# A minibinder against the loops of a bacterial ferredoxin

A phenylalanine followed by a proline stands out on the loops of this target, the ferredoxin subunit of 3-phenylpropionate/trans-cinnamate dioxygenase from Bacillales. A helical minibinder of 79 residues was modelled against these loops. All structures and binding effects described here are model predictions, and experiments might show something different.

Target: MAWVKAAKVSDLAVGEMMQVAFDDEDVALYHTEDGFFATSDVCTHAAQSLSAGKLEGHIVACPRHGGKFDVRTGQPTAFPCVIPLATYAVEVRGDEVWIDYEA

Starting binder: SMTEEERLREQAREDIEAFLANLKRRYRAGALSREEVLAYMERFIETAPESVKAYFQDEDGRPLPLEEILAEMMRRVLR

Predicted starting complex, target first:
């Protein structure tokens, strides 16, 4: 288990998201009104990049098929998505956002 | 041009095929048990719009009951 610096807090305004590429996988980092959250960037329905979609509150919408997830839990919230996303713990340390890559 | 019914049926086909392909990959990789596969199939149909449920038809064009839909989907994943 390893904490990795993913971004600076200033990289991402509230309501924005970004892809964070690790060696072996893509992660989506979301800045919501309740703080930062992280999930797999790969939609569990059709493997589209979630960070290329839209974020409204805590709900990310996949860019292709209209599926949605709650970014806080990874749980799907709209058809056709039914399989949860992997989630990662996030900590803000000073002006840096850290993700627990192996959580 | 394509009618709304034809558009909805094509959308349903895409949603179903993508779902089953992803589910099959996870099953073959050992990430899901057979019971988990079935549970996700049930949830997919339960949350689906009517156009997706009506996609599965018998030879007379009548909608299949849920049990037959699940059986057909399971055949595709296990193949």
């Amino acid at each position: 288990m390893a904490w990795v610096k993913a971004a600076k807090v200033s990289d991402l305004a509230v309501g924005e998201m970004m892809q964070v590429a690790f060696d072996d996988e893509d992660v989506a980092l979301y800045h919501t009104e309740d703080g930062f959250f992280a999930t797999s960037d790969v939609c569990t329905h059709a493997a589209q990049s979630l960070s290329a979609g839209k974020l409204e509150g805590h709900i990310v919408a996949c860019p292709r098929h209209g599926g949605k997830f709650d970014v806080r839990t990874g749980q799907p919230t709209a058809f056709p998505c039914v399989i949860p996303l992997a989630t990662y713990a996030v900590e803000v340390r000073g002006d840096e956002v850290w993700i627990d890559y192996e959580a | 041009s394509m009618t709304e019914e034809e558009r909805l049926r094509e959308q349903a086909r895409e949603d179903i095929e993508a779902f089953l392909a992803n589910l099959k990959r996870r099953y073959r990789a050992g990430a899901l048990s057979r019971e988990e596969v079935l549970a996700y199939m049930e949830r997919f149909i339960e949350t689906a719009p009517e156009s997706v449920k009506a996609y599965f038809q018998d030879e007379d064009g009548r909608p299949l009951p849920l049990e037959e839909i699940l059986a057909e989907m399971m055949r595709r994943v296990l193949r």

In the starting model, target Phe79 was surrounded by binder Asp15, Phe44, Ala48, Pro49 and Val52. The target's hydrophobic stretch of Val82, Ile83 and Pro84 met binder Phe19 and Arg26 from helix 1, and Tyr40, Arg43 and Phe44 from helix 2. Helix 1 also reached target Thr44 and His45 through Asp15, Ala18 and Asn22. Each trial applied script-chosen substitutions to the best binder so far, the incumbent.

## Helix 1 and the target's His45 loop

Following p.Ser1Gly/p.Ala18Met/p.Phe19Ile in trial 1, the complex was predicted to be more stable, and this variant became the incumbent. Binder Ala18 had touched only target His45, whereas the long, flexible methionine also reached Ala46 and His65. Phe19 had rested on target Val82, while Ile19 only grazed His45, Val82 and Ile83. Binder Asp15 moved its hydrogen bond from the His45 backbone to the side chain, and Asn22 picked up that backbone. Position 1 made no lasting contact. Better coverage around His45 plausibly helped, though no substitution was isolated.

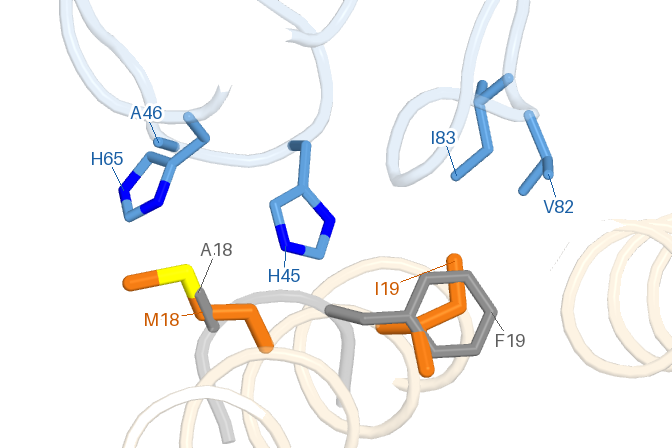
The substitutions p.Ala18Met/p.Phe19Ile beside target His45, Ala46, His65, Val82 and Ile83, with old side chains gray, new ones orange and target residues blue. Each close-up shows one of several predicted models, with close polar atoms joined by dashes; the text goes by what most predictions agree on, which may be fewer bonds.

In trial 2, p.Asp15Glu/p.Thr47Ser/p.Ala48Arg left the predicted hold on the target far looser than the incumbent's. The variant could not be placed reliably. All three original residues had bordered target Phe79, so a longer acid or a bulky arginine may have crowded that ring.

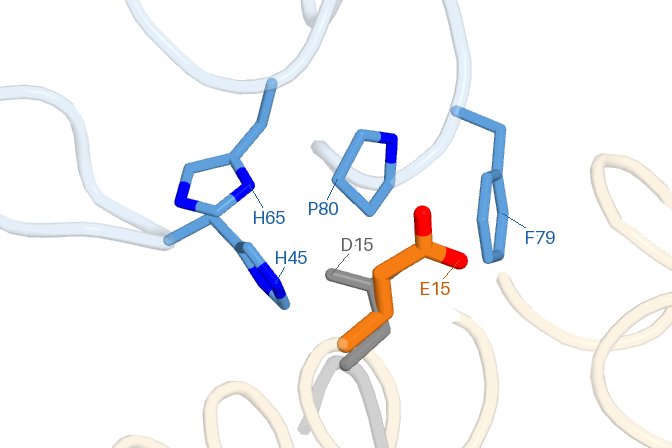
The p.Asp15Glu substitution overlaid on the earlier pose, near target His45, Phe79 and Pro80.

Trial 3, p.Asp15Thr/p.Val52Ile, appeared to impair modelled binding severely, and no trustworthy arrangement emerged. Binder Asp15 had linked target His45 with Phe79 and Pro80, and Val52 had touched Phe79. Branched threonine may have fitted poorly, or isoleucine may have needed too much room.

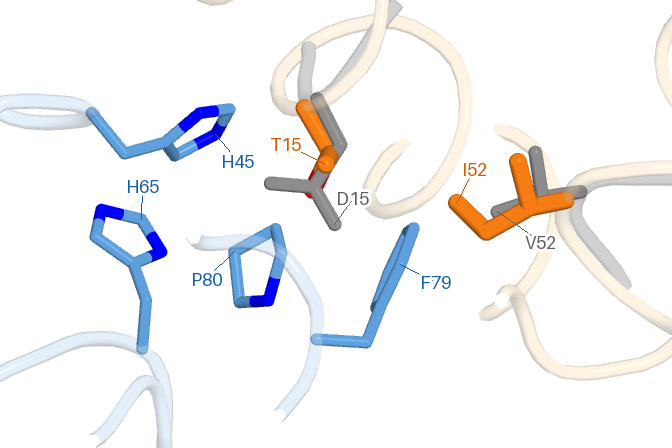
The p.Asp15Thr/p.Val52Ile pair on the earlier pose, with target His45, Phe79 and Pro80.

Once p.Ile19Tyr/p.Leu23Met/p.Arg26Leu was introduced in trial 4, the predicted interaction weakened. Tyr19 lay against target Phe79, Pro80 and Val82, position 23 moved from Ile83 to Val82, and Leu26 only brushed the Ile83 that arginine had covered. The binder shifted and found new hydrophobic contacts, but its Asn22 lost the backbone of target Thr44 and His45, and Met18 left Ala46. The extra packing apparently did not repay that displacement.

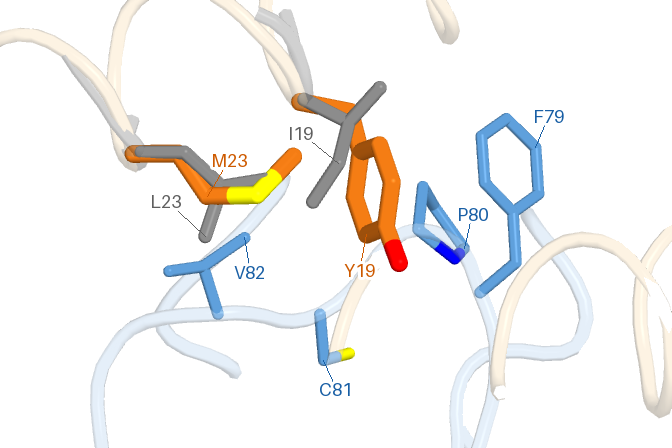
The p.Ile19Tyr/p.Leu23Met pair near target Phe79, Pro80 and Val82, with the old binder overlaid on the new pose.

## Helices 1 and 2 around target Phe79 and Val82

For p.Asn22Ser/p.Phe44Ile/p.Pro49Arg, trial 5, computed binding was much lower, with no dependable pose. Serine may have been too short to reach the target backbone as Asn22 had, while the other substitutions removed rings that had rested against target Phe79.

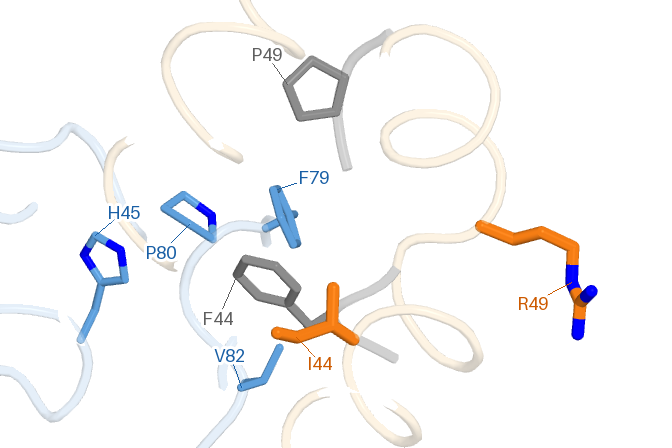
The p.Phe44Ile/p.Pro49Arg pair with target His45, Phe79, Pro80 and Val82.

Following p.Asp15Val/p.Tyr40Ile/p.Phe44Trp in trial 6, the modelled complex was far less stable and its geometry uncertain. Valine cannot reproduce the aspartate's hydrogen bond to target His45. Isoleucine probably could not span target Val82 to Pro84 as Tyr40 had, and tryptophan may have overfilled the space beside Phe79.

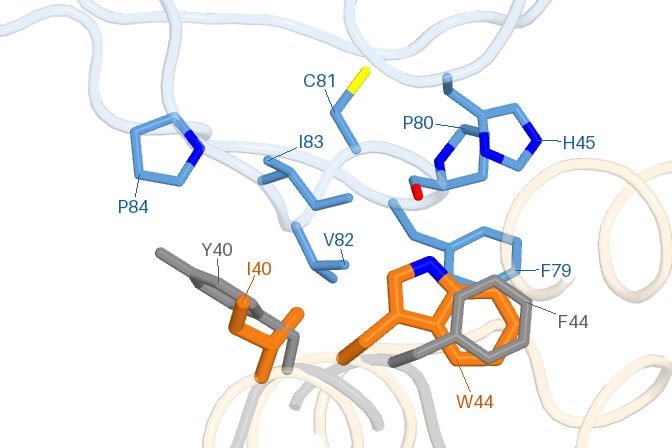
The p.Tyr40Ile/p.Phe44Trp pair on the earlier pose, beside target Phe79, Val82, Ile83 and Pro84.

In trial 7, p.Leu23Met/p.Phe44Tyr left the predicted grip much looser, without a credible placement. Leu23 had contacted target Ile83, and Phe44 had contacted Phe79 and Val82. Burying an unpartnered hydroxyl is costly, which makes tyrosine a suspect, but the methionine could also have contributed.

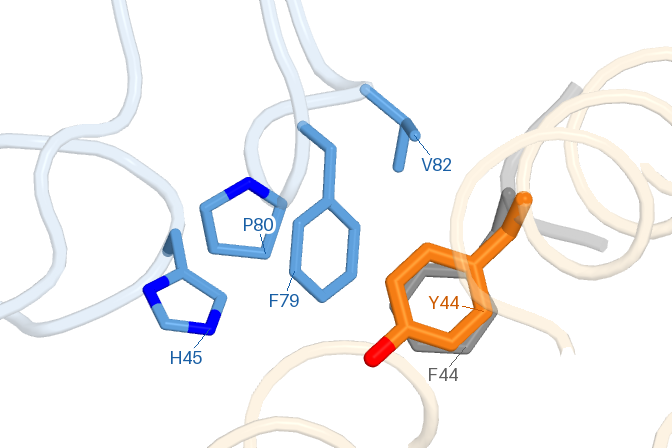
The p.Phe44Tyr substitution among target His45, Phe79, Pro80 and Val82.

Trial 8, p.Asn22Leu/p.Thr47Lys, appeared to damage predicted binding badly and left the pose unresolved. Leucine resembles asparagine in size but lacks the amide that had bonded to the backbone of target Thr44 and His45. Lysine also put a charge where Thr47 had skirted nonpolar target Phe79 and Val82.

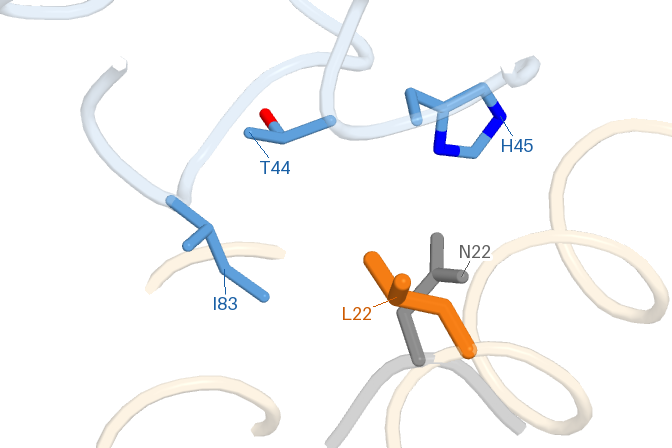
The p.Asn22Leu substitution beside target Thr44, His45 and Ile83.

Once p.Arg26Gln/p.Arg43Val was made in trial 9, the computed interaction weakened sharply. Gln26 kept only a glancing contact with target Ile83. Val43 still met target Val82 but could not replace the hydrogen bond from Arg43 to the backbone of target Pro76. Reach probably mattered, since arginine offers a long stem for packing as well as a polar tip.

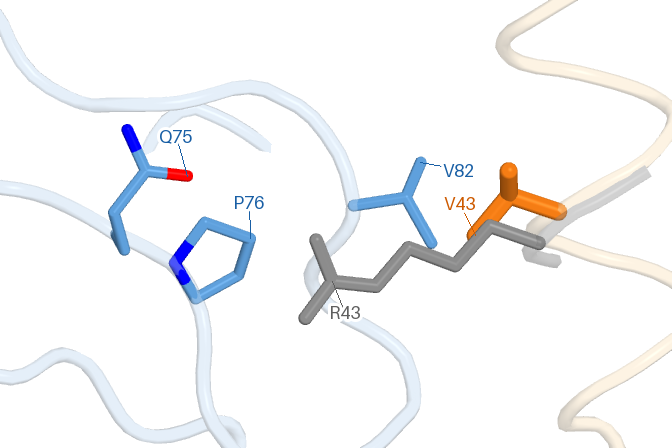
The p.Arg43Val substitution with target Gln75, Pro76 and Val82.

For p.Tyr40Ile/p.Phe44Gln, trial 10, predicted binding was lower. Both new side chains touched target Val82, but position 40 gave up Ile83 and Pro84, and position 44 gave up Phe79. Binder Ile19 reached Phe79, while Asp15 lost its bond to His45 and Arg43 left Val82. The aromatic rings seemed to cover this hydrophobic surface better than their smaller replacements.

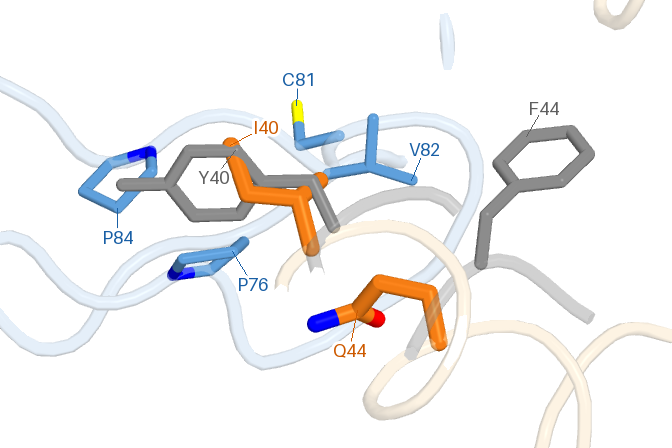
The p.Tyr40Ile/p.Phe44Gln pair near target Val82 and Pro84, with the old binder overlaid on the new pose.

Following p.Asp15His/p.Arg43Trp in trial 11, the complex was predicted to be much less stable, and its arrangement was unreliable. Rigid rings replaced side chains that had hydrogen-bonded to target His45 and Pro76, and they may have suited neither the space nor the bonding geometry.

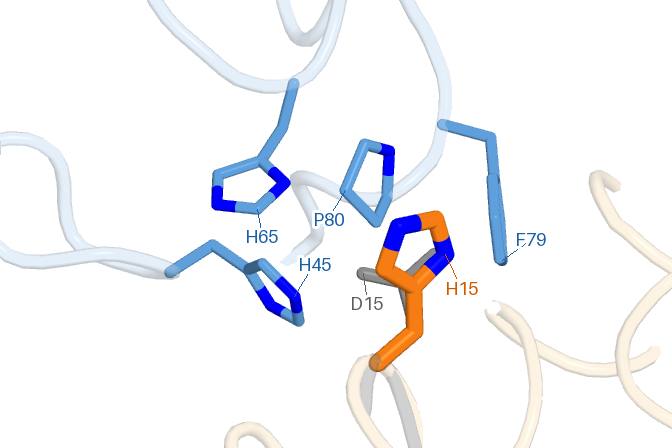
The p.Asp15His substitution on the earlier pose, near target His45, His65, Phe79 and Pro80.

In trial 12, p.Met18Ala/p.Ile19Phe/p.Asn22Val left the modelled hold looser. The restored Ala18 touched only target His45, and Phe19 returned to Val82. Val22 lay against target Thr44 without the asparagine's hydrogen bonds. Binder Asp15 went back to the His45 backbone, and Arg26 left Ile83. This agreed with trial 1, although the reversions cannot be separated from the loss of Asn22.

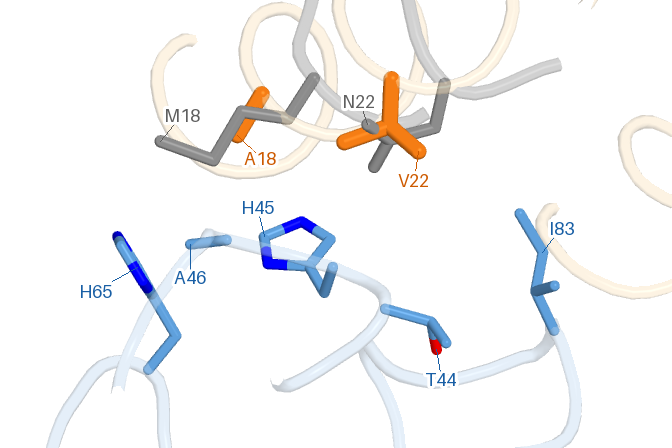
The p.Met18Ala/p.Asn22Val pair with target Thr44, His45, Ala46 and His65.

## Binder positions outside the contact surface

Trial 13, p.Glu46Arg/p.Leu66Val, appeared to improve predicted binding, and the variant replaced the trial 1 design as incumbent. Neither position touched the target consistently, before or after. Elsewhere, binder Ile19 gained target Phe79, and Arg43 hydrogen-bonded to target Gln75 and lay against Pro76. Binder Asp15 lost its bond to His45, and Phe44 left Val82. Reversing a charge one helical turn from Arg43 might have redirected that side chain, but the contacts do not establish a cause.

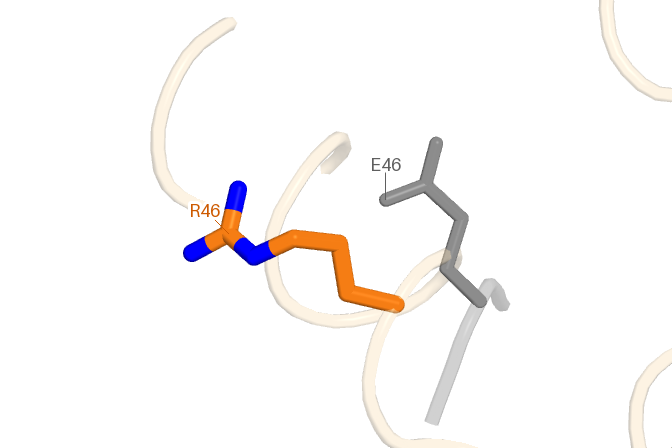
The p.Glu46Arg substitution, with no target residue near enough to draw.

Once p.Lys53Asn/p.Tyr55Val was introduced in trial 14, the predicted interaction weakened relative to the new incumbent. Old and new residues alike lacked persistent target contacts. Binder Ile19 nevertheless left Phe79, and Arg43 exchanged its bonds to target Gln75 and the Val82 backbone for the Pro76 backbone. Binder Asp15 regained His45 and Met18 regained His65, without making up the difference. An indirect effect through the packing of helix 3 is possible.

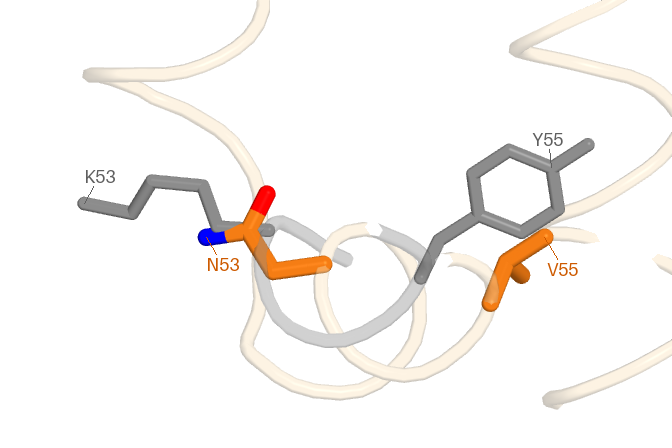
The p.Lys53Asn/p.Tyr55Val pair, with no target residue within drawing range.

For p.Gln11Arg/p.Lys53Asn, trial 15, computed binding was far lower, and the binder had no convincing placement. Neither original residue had steadily engaged the target, so the contacts do not explain this. Asn53 featured here and in trial 14 but was never tested alone.

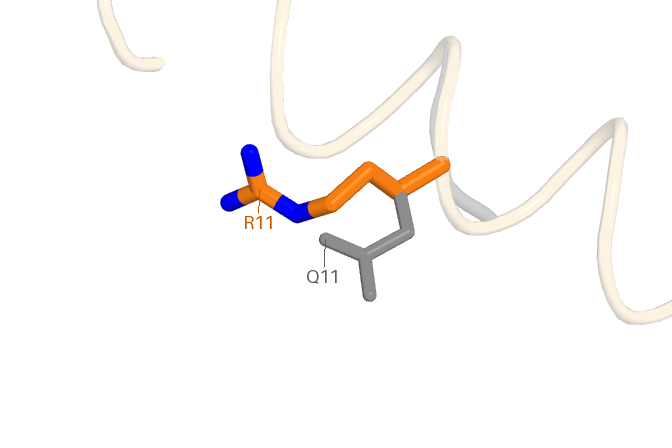
The p.Gln11Arg substitution on the earlier pose, with no target residue close enough to show.

## Binder position 43 and the rim around target Phe79

Following p.Ile19Phe/p.Arg43Leu/p.Thr47Ala in trial 16, the modelled complex was far less stable. Phe19 kept target Val82 but lost Phe79. Leu43 merely skimmed Val82, with none of the arginine's hydrogen bonds, and position 47 remained marginal. Binder Met18 gained target Arg64 and His65, and Asp15 bonded to the His45 backbone, but Asn22 lost that backbone and Arg26 lost Ile83. Removing Arg43 was plausibly part of the cost.

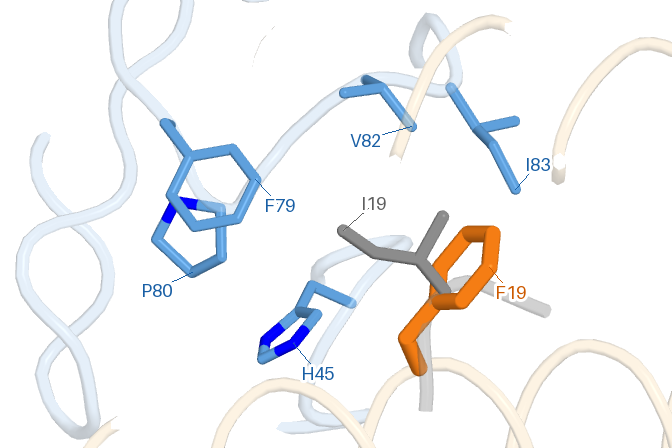
The p.Ile19Phe substitution among target His45, Phe79, Val82 and Ile83.

In trial 17, p.Asp15Ile/p.Arg43Tyr/p.Ala48Ile left the expected hold much looser, with no reliable pose. Branched isoleucines replaced small residues flanking target Phe79, and tyrosine was unlikely to bridge target Gln75 and the Val82 backbone as arginine had.

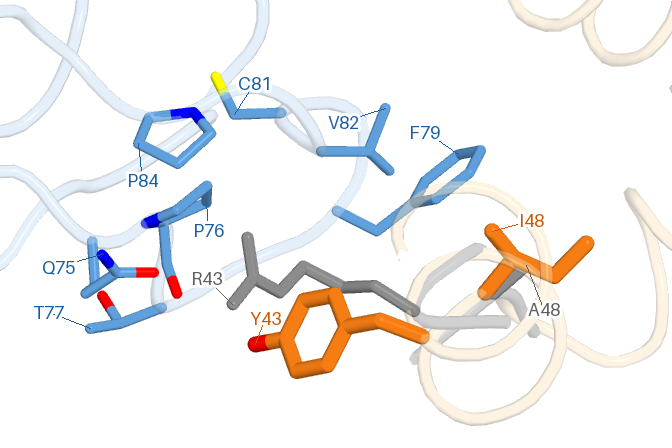
The p.Arg43Tyr/p.Ala48Ile pair on the earlier pose, near target Gln75, Pro76, Phe79 and Val82.

Trial 18, p.Arg43Gln/p.Ala48Leu/p.Val52Pro, appeared to impair predicted binding greatly. Gln43 scarcely reached target Gln75 and lost Pro76 and Val82. Leu48 stayed on target Phe79, but Pro52 lost the valine's contact with that ring and may have disturbed helix 3. New contacts from binder Ile19 to Pro80 and from Phe44 to Val82 did not compensate.

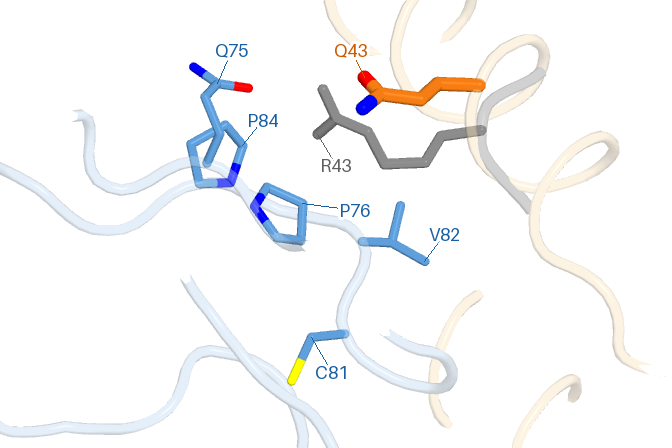
The p.Arg43Gln substitution with target Gln75, Pro76 and Val82.

## The whole interface

The best design came from trial 13 and carried p.Ser1Gly/p.Ala18Met/p.Phe19Ile/p.Glu46Arg/p.Leu66Val. It was predicted to bind far better than the starting binder, with a confidently modelled interface.

Final binder: GMTEEERLREQAREDIEMILANLKRRYRAGALSREEVLAYMERFIRTAPESVKAYFQDEDGRPLPVEEILAEMMRRVLR

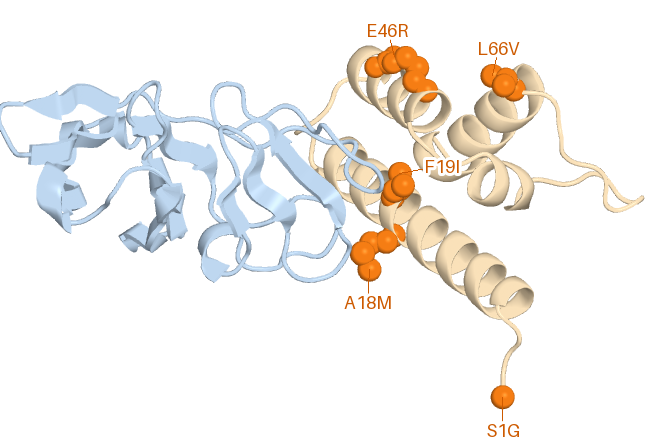
The final complex, with the target pale blue, the binder pale orange and side chains that differ from the start as orange spheres.

The predictions favor a binder that encloses target Phe79 with Asp15, Ile19, Phe44, Ala48, Pro49 and Val52, and covers target Ile83 and Pro84 with Leu23, Arg26 and aromatic Tyr40. Around this largely hydrophobic centre, they favor an amide at binder position 22 for the backbone of target Thr44 and His45, a flexible methionine at 18 over His45 and Ala46, and an arginine at 43 reaching Gln75, Pro76 and Val82.

They disfavor smaller residues at binder position 40, aromatic bulk at 19 and larger residues at 48. Every variant replacing Asp15, Asn22, Arg43 or Phe44 had poorer predicted binding, even with conservative replacements, although the best design did without the Asp15 hydrogen bond. Positions outside the interface moved the predictions in both directions, so they should not be assumed neutral. Because substitutions always came in groups, each of these preferences remains an inference.